Our target was a transcriptional regulator of the HxlR family, a group of DNA-binding proteins; the sequence may be one domain of it. The binder was an 86-residue minibinder, four helices in a single chain.

The target's sequence reads: MSTSTVVNLRNTKVPLRAVDISKVTFTDCPVRDLVSQIGGKWSVLLLEALAQRPYRFGELRRMVPDISQRMLTQTLRELQRDGYIGREVFPTKPPSVEYRMTDLGYSLYEPLAQLLNWAEANHEAVRAARVRFDQSPD

The binder we started from reads: SEEERREFWERFKAFFEENPELYRRMRDAYYAYRNGRDGGEESEGAKEFEELFENLKKRFPEASADDLFDLFEALVELLDLEERRR

This is the structural model for those sequences.
Amino acid sequence: MSTSTVVNLRNTKVPLRAVDISKVTFTDCPVRDLVSQIGGKWSVLLLEALAQRPYRFGELRRMVPDISQRMLTQTLRELQRDGYIGREVFPTKPPSVEYRMTDLGYSLYEPLAQLLNWAEANHEAVRAARVRFDQSPD
Amino acid sequence: SEEERREFWERFKAFFEENPELYRRMRDAYYAYRNGRDGGEESEGAKEFEELFENLKKRFPEASADDLFDLFEALVELLDLEERRR
Repeated sequence: MSTSTVVNLRNTKVPLRAVDISKVTFTDCPVRDLVSQIGGKWSVLLLEALAQRPYRFGELRRMVPDISQRMLTQTLRELQRDGYIGREVFPTKPPSVEYRMTDLGYSLYEPLAQLLNWAEANHEAVRAARVRFDQSPD
Repeated sequence: SEEERREFWERFKAFFEENPELYRRMRDAYYAYRNGRDGGEESEGAKEFEELFENLKKRFPEASADDLFDLFEALVELLDLEERRR
């Protein structure tokens, strides 16, 4: 008896992750930890910006005008703490500090970009489903 | 201009050189603000940094808040590097 054939939709095969949900703890779960870190309002936007090139703090603020100074500082610290970005000082006149992606940061961004592309491609379908759900009397 | 930015930097640096106790206070508060680790949601150091930064904006009103933050951050890191080279 042959096993079920993987459906080839545009040349992809999606393997299932080997995860035992019953053994996952909240403090030691790498998936939950990652989702918590990048699920904030600003982390993904900052990673997208820093994937392009290094930036100074003020440059990042101007790219995301709704972010407060405190929130940007906190988000950059968290990304740095996890090793996704680093800081470098340049002793020019005036001097500057730049934030940049690390190799670990780039390795995270690669799969993240695929998820973001999915979100962009499917946002209308998701919103349409939401509208239909909200309009359903029962 | 580039010349105006260099002249502003020299004034900015001189202000803190003339006020070393203020520099130390603001640097320590900046690290508390940046790290956020020990103060819970509203550390006293982070609140102090916000107050000192508002005063810095008043002292240098010709510069944007973003430019002042960039310069202060860079000043702290540059001086920290110079201390470590000793």

No one has measured any of this: the structures are models, and every statement about binding is a computed prediction with no experimental affinity behind it.

Let me show you how the starting design sat. Helix 4 ran across the middle of the site. Its acids D66, D67, D70, E73 and E77 were paired with target arginines R61, R62, R56 and, for the last two, R87. Between them, F69 packed on F57 and Q69, A74 on P95 and S96, and L78 on P91 and P95. Helix 2 brought Y30, Y33 and R34 to the target's Q69 to R87 stretch, and helix 1 laid W9 over K93, P94 and P95. Each variant below was built on the current lead, the best design so far.

## W9E and Y33H

The first variant changed two aromatic residues. W9, on helix 1, packed on the target's K93, P94 and P95. Y33, on helix 2, hydrogen-bonded to Q69 and to the backbone of R70, and packed on R70 and T73. If the binder is given W9E and Y33H, it will likely bind the target far worse, so the starting design stayed the lead. The model found no dependable placement for this variant, so there are no new contacts to read. A plausible reason is that glutamate cannot replace a broad aromatic ring over two prolines, though the two changes were never separated.

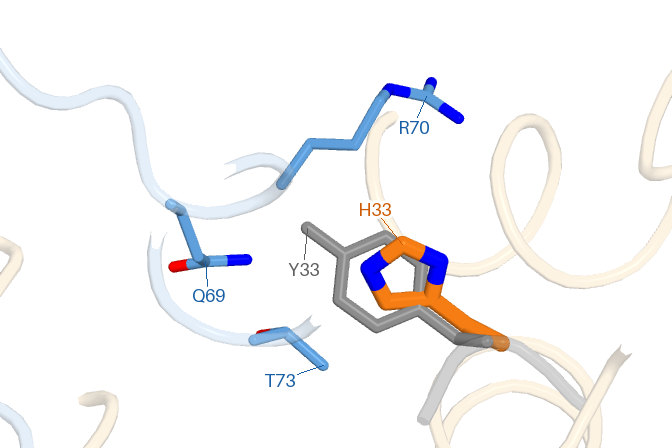
Y33H beside target residues Q69, R70 and T73, with the old side chain in gray, the new one in orange and the target in blue. In every panel, a dashed line is a polar contact in that particular model; the description keeps to bonds found in a majority of the models.

## R34W, N35D and E73L

Next came three changes. On helix 2, R34 packed on T73 and R87 and hydrogen-bonded to Q80, while N35 used its backbone to hydrogen-bond to R77. On helix 4, E73 made a salt bridge with R87, hydrogen-bonded to Y99 and packed on R87, V97 and Y99. The R34W, N35D, E73L variant showed reduced predicted binding to the target, and the lead was kept. W34 packed on T73, R77 and R87, and D35 gained a salt bridge with R77, but L73 kept only its packing on V97. Losing E73's charge beside R87 probably hurt, although the trio cannot be pulled apart.

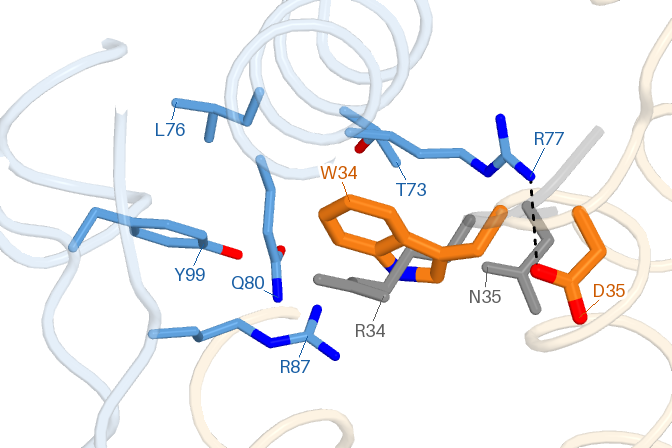
R34W and N35D, drawn with target residues T73, L76, R77, Q80, R87 and Y99.

## A74I

This variant made one change. A74, on helix 4, was a small residue packed against the target's P95 and S96. Looking at A74I, the predicted binding verdict is strongly unfavorable, and the lead did not move. The model could not place the variant with confidence. Isoleucine is bulkier than alanine, so the likeliest reading is that this spot had no room for the extra size.

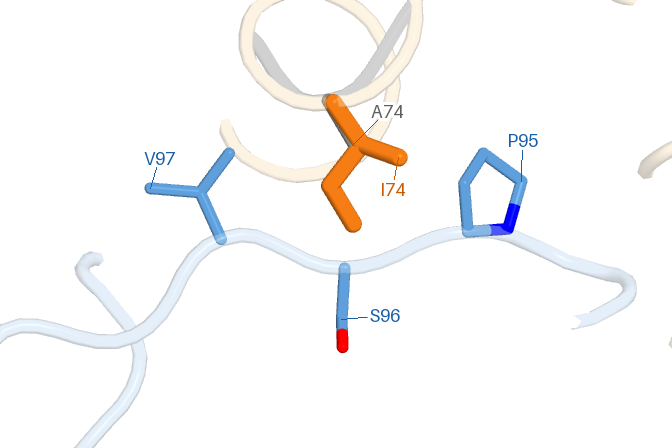
A74I laid onto the earlier design's pose, near target residues P95, S96 and V97.

## E10K, F49Y and E50D

Here the changes fell on helices 1 and 3. E10 and F49 only grazed the target, at K93 and Q69 respectively, while E50 held a salt bridge with R70. Given E10K, F49Y and E50D together, the binder would be expected to bind the target worse, and it was set aside. Y49 still just brushed Q69, K10 had no lasting contact, and D50 lost R70. Aspartate has the same charge as glutamate but a shorter side chain, which may be why it lost that partner.

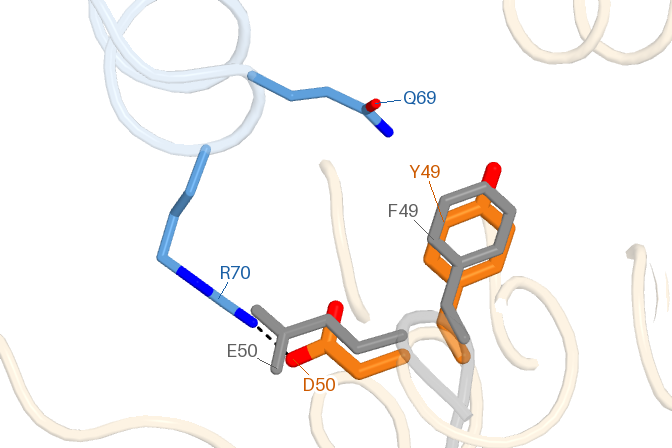
E50D and F49Y, with target residues Q69 and R70.

## W9Y

We came back to position 9 with a single change. W9 was still packed on K93, P94 and P95. The W9Y variant showed improved predicted binding to the target and became the current lead. Y9 packed on P94 and P95 and let go of K93. Tyrosine keeps an aromatic face for the prolines in a smaller side chain, which may suit this edge better.

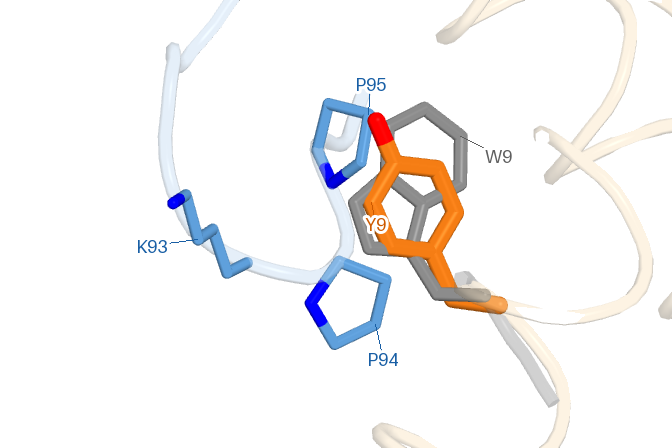
W9Y against target residues K93, P94 and P95.

## Y33Q, D70Q and E73F

This variant changed three polar contacts at once. Y33 bonded with Q69 and R70 and packed on R70 and T73. D70 made a salt bridge with R56 and hydrogen-bonded to the backbone of F57 and G58. E73 held R87 and Y99. Looking at the three together, the predicted verdict is strongly unfavorable, and W9Y remained the lead. Q33 kept only packing on R70, Q70 packed on F57 and G58, and F73 packed on F57 and V97. The likely cost was two lost acids facing arginines, with the loss of the Y33 ring perhaps adding to it.

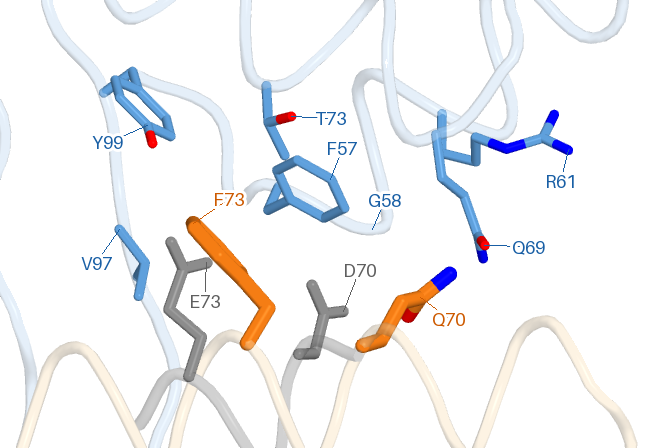
E73F and D70Q, shown with target residues F57, G58, R61, Q69, T73, V97 and Y99.

## F53N, D70S and A74I

F53, on helix 3, packed on Q69. D70 had its salt bridge with R56 and its bonds to the backbone of F57 and G58, and A74 sat on P95 and S96. With F53N, D70S and A74I, the binder will likely bind the target far worse, so the lead stood. Again the model gave no trustworthy placement. A74I had already failed in prediction by itself, so this result says little about the other two changes.

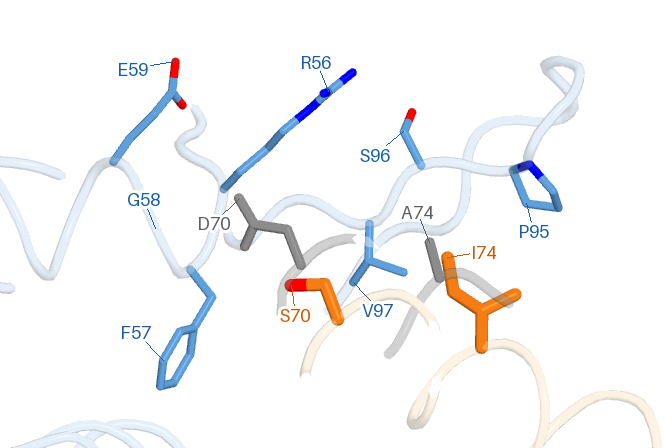
A74I and D70S, with target residues R56, F57, G58, E59, P95, S96 and V97.

## R6Q

One change this time, at the start of helix 1, where R6 made only glancing contact with K93 and P94. The R6Q variant showed essentially unchanged predicted binding to the target, and it was not carried forward. Q6 made the same light contacts. With so little touching before or after, a neutral result is unsurprising.

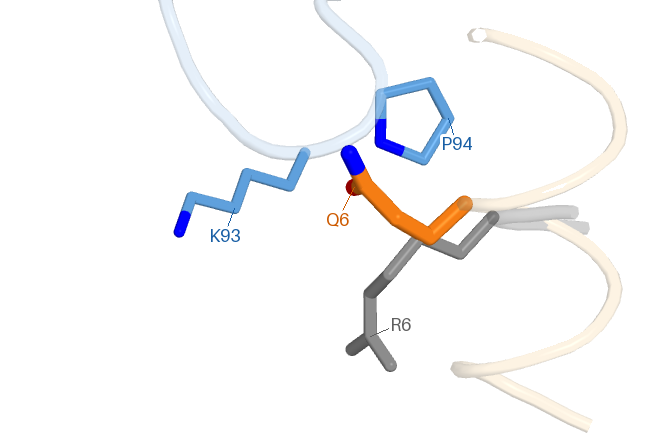
R6Q near target residues K93 and P94.

## Y9F, R34Q and D66N

Y9 packed on P94 and P95. R34 packed on T73 and R87, despite its like charge near R87. D66 packed on G58 and R61 and made a salt bridge with R61. Looking at Y9F, R34Q and D66N, the predicted binding verdict is strongly unfavorable, and the lead was unchanged. No reliable pose came out, so the contacts cannot tell us which change was to blame.

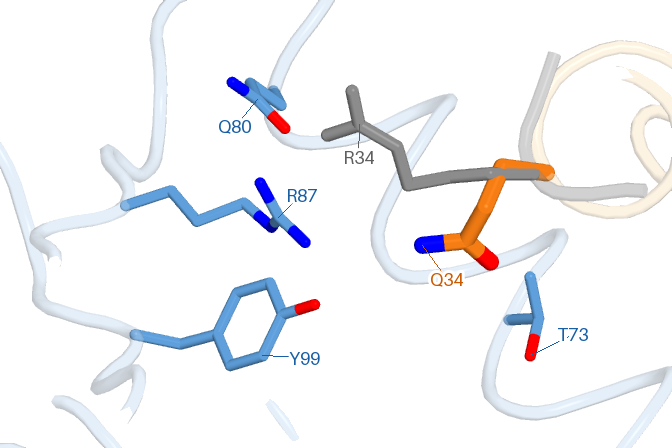
R34Q laid onto the earlier design's pose, with target residues T73, Q80, R87 and Y99.

## G36N and D38K

Both changes lay in the loop after helix 2. G36 barely met R70, and D38 had no steady partner. Given G36N and D38K, the binder would likely bind the target better, and this pair joined W9Y in the current lead. N36 lightly touched R70 and Q74, while K38 packed on M71, Q74 and E78. Lysine's long chain and its charge, opposite to E78's, plausibly helped, though N36 may have contributed too.

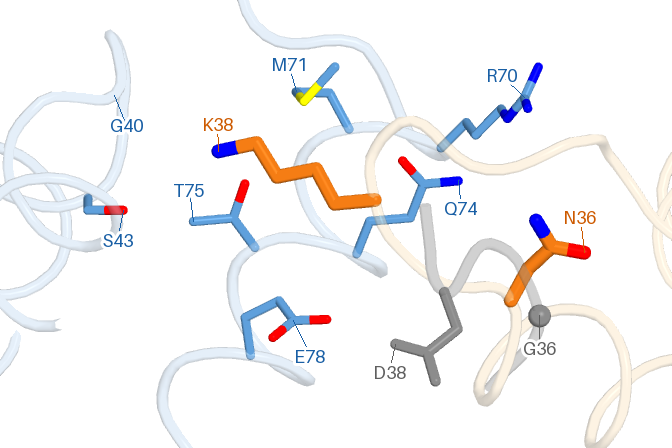
D38K and G36N, the old binder laid onto the new pose, with target residues G40, S43, R70, M71, Q74, T75 and E78.

## R34E

Position 34 was now changed alone. R34 packed on T73 and R87, with its like charge close to R87. The R34E variant showed reduced predicted binding to the target, and the lead was kept. On paper E34 looked attractive: it packed on T73 and R77 and formed a salt bridge with R87. E77, however, lost its packing on R87. The contacts do not really explain the drop; a new salt bridge was simply not enough.

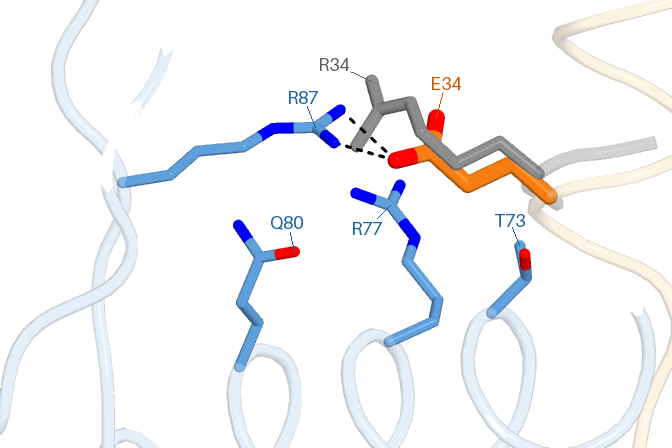
R34E among target residues T73, R77, Q80 and R87.

## L71Y and L75A

These two helix 4 leucines skimmed the target's prolines, L71 at P94 and P95, L75 at P95. Looking at L71Y with L75A, the predicted binding verdict is strongly unfavorable, and the lead held. Y71 packed on P94, while A75 lost its light touch. So small a shift in contacts does not account for so large a predicted loss.

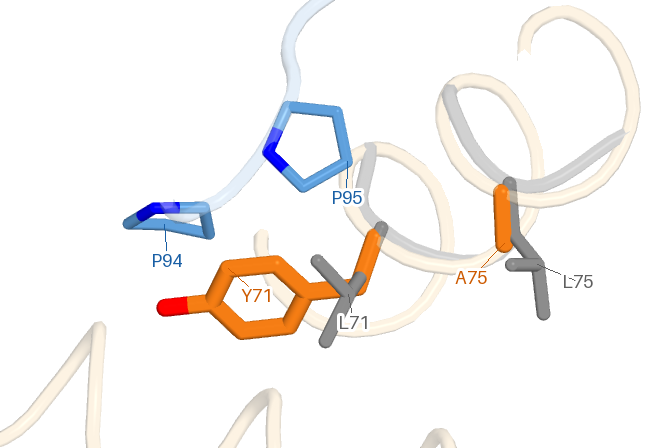
L71Y and L75A, with target residues P94 and P95.

## R34M, E77V and L78A

R34 packed on T73 and R87. E77 made a salt bridge with R87 and packed on R87, V89 and V97, and L78 packed on P91 and P95. If the binder is given these three changes, it will likely bind the target far worse, and it was dropped. M34 kept only T73, V77 kept V89 and V97 but lost R87, and A78 kept only P95. Lost charge at 77 and lost bulk at 78 both fit the result.

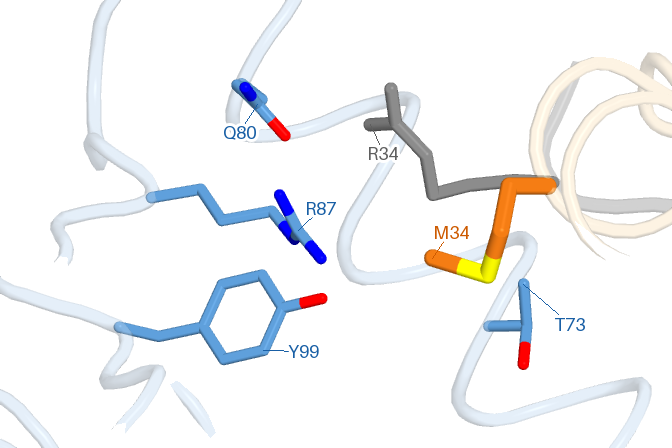
R34M, with target residues T73, Q80, R87 and Y99.

## N36Y and E77K

N36 grazed R70 and Q74, and E77 still had its salt bridge with R87 and its packing on the strands. The N36Y, E77K variant showed severely reduced predicted binding to the target, and the lead stayed put. The model could not settle on a pose. Lysine at 77 would put a positive charge where R87 had found a negative one, a likely source of trouble.

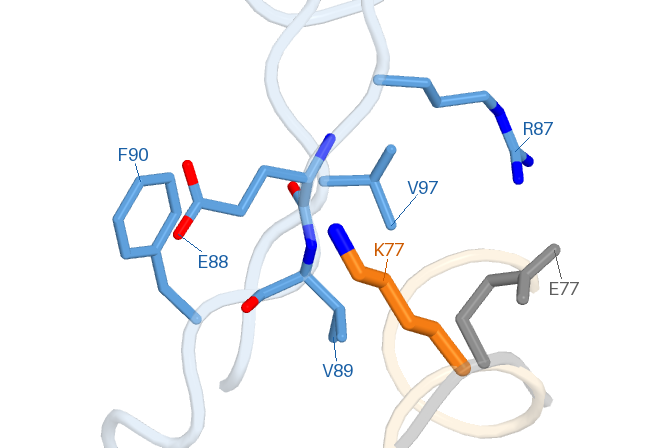
E77K laid onto the earlier design's pose, with target residues R87, E88, V89, F90 and V97.

## R6Q, D66N and L71H

R6Q returned, now with company. R6 barely touched K93, D66 packed on G58 and R61 with a salt bridge to R61, and L71 skimmed P94 and P95. Looking at the trio, the predicted binding verdict is favorable, and all three changes entered the current lead. Q6 packed on K93 and P94, H71 packed on P94, and N66 kept its packing while trading the salt bridge for a hydrogen bond to R61. Removing R6's positive charge beside K93 may have helped, but the gain belongs to the set.

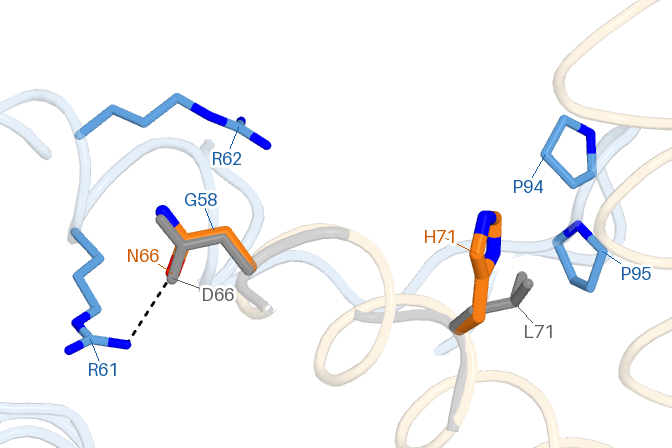
D66N and L71H, with target residues G58, R61, R62, P94 and P95.

## R5K and E77K

R5, on helix 1, packed on P94 with its like charge close to R56. E77 held R87 and packed on V89 and V97. Given R5K and E77K, the binder would be expected to bind the target far worse, and it was not adopted. Neither new lysine kept a steady contact, and Q6 lost P94. The reversed charge at 77 is again the likelier culprit, though R5K was never tried alone.

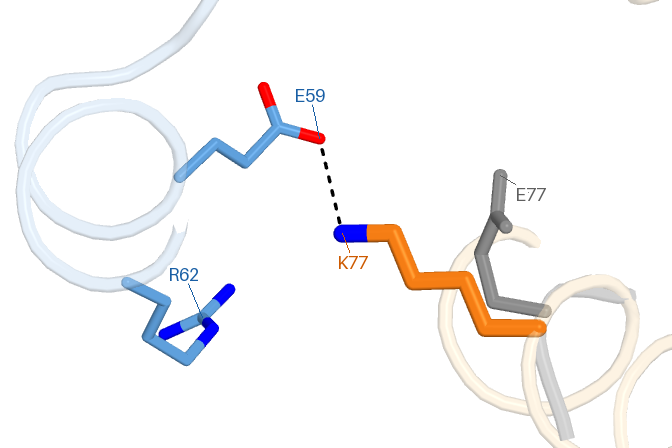
E77K, the old binder laid onto the new pose, with target residues E59 and R62.

## What this target wants

The best design overall was therefore the lead carrying W9Y, G36N, D38K, R6Q, D66N and L71H, predicted to bind far better than the start.

Its sequence reads: SEEERQEFYERFKAFFEENPELYRRMRDAYYAYRNNRKGGEESEGAKEFEELFENLKKRFPEASANDLFDHFEALVELLDLEERRR

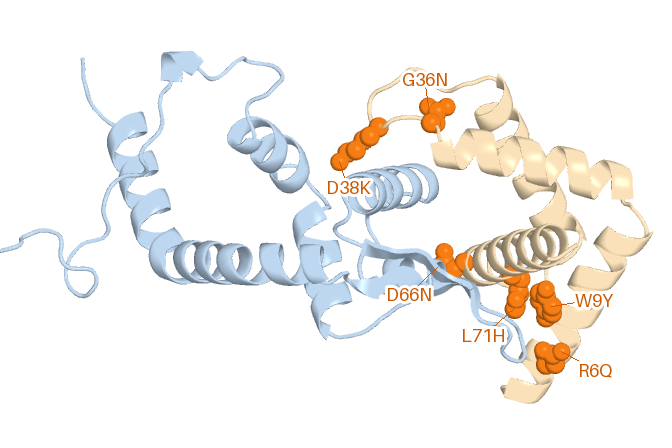
The whole final complex, with the target in pale blue, the binder in pale orange and the side chains that differ from the start as orange spheres.

What did the predictions favor? Above all, acids on helix 4 facing the target's arginines. E77 is the clearest case: valine and lysine there appeared only in variants predicted to be far worse, always with other changes. E73 and D70 point the same way, with the same caution. The rule has limits, since D66N sat in a winning set and a losing one, and R34E lost despite its new salt bridge. At 34, none of the four replacements tried came out ahead, so arginine is the safe choice.

Over P94 and P95, the predictions favored tyrosine at position 9, with tryptophan workable and glutamate doubtful. Position 74 should stay small, because isoleucine alone was enough to spoil the prediction. Y33 is worth keeping for its mix of ring and hydrogen bonds, though it was only ever changed in company. Finally, the loop after helix 2 seems to welcome a long, positively charged residue at 38, near M71, Q74 and E78. What to avoid, then, is bulk at 74, positive charge at 77, and trusting one attractive new contact to pay for whatever it disturbs.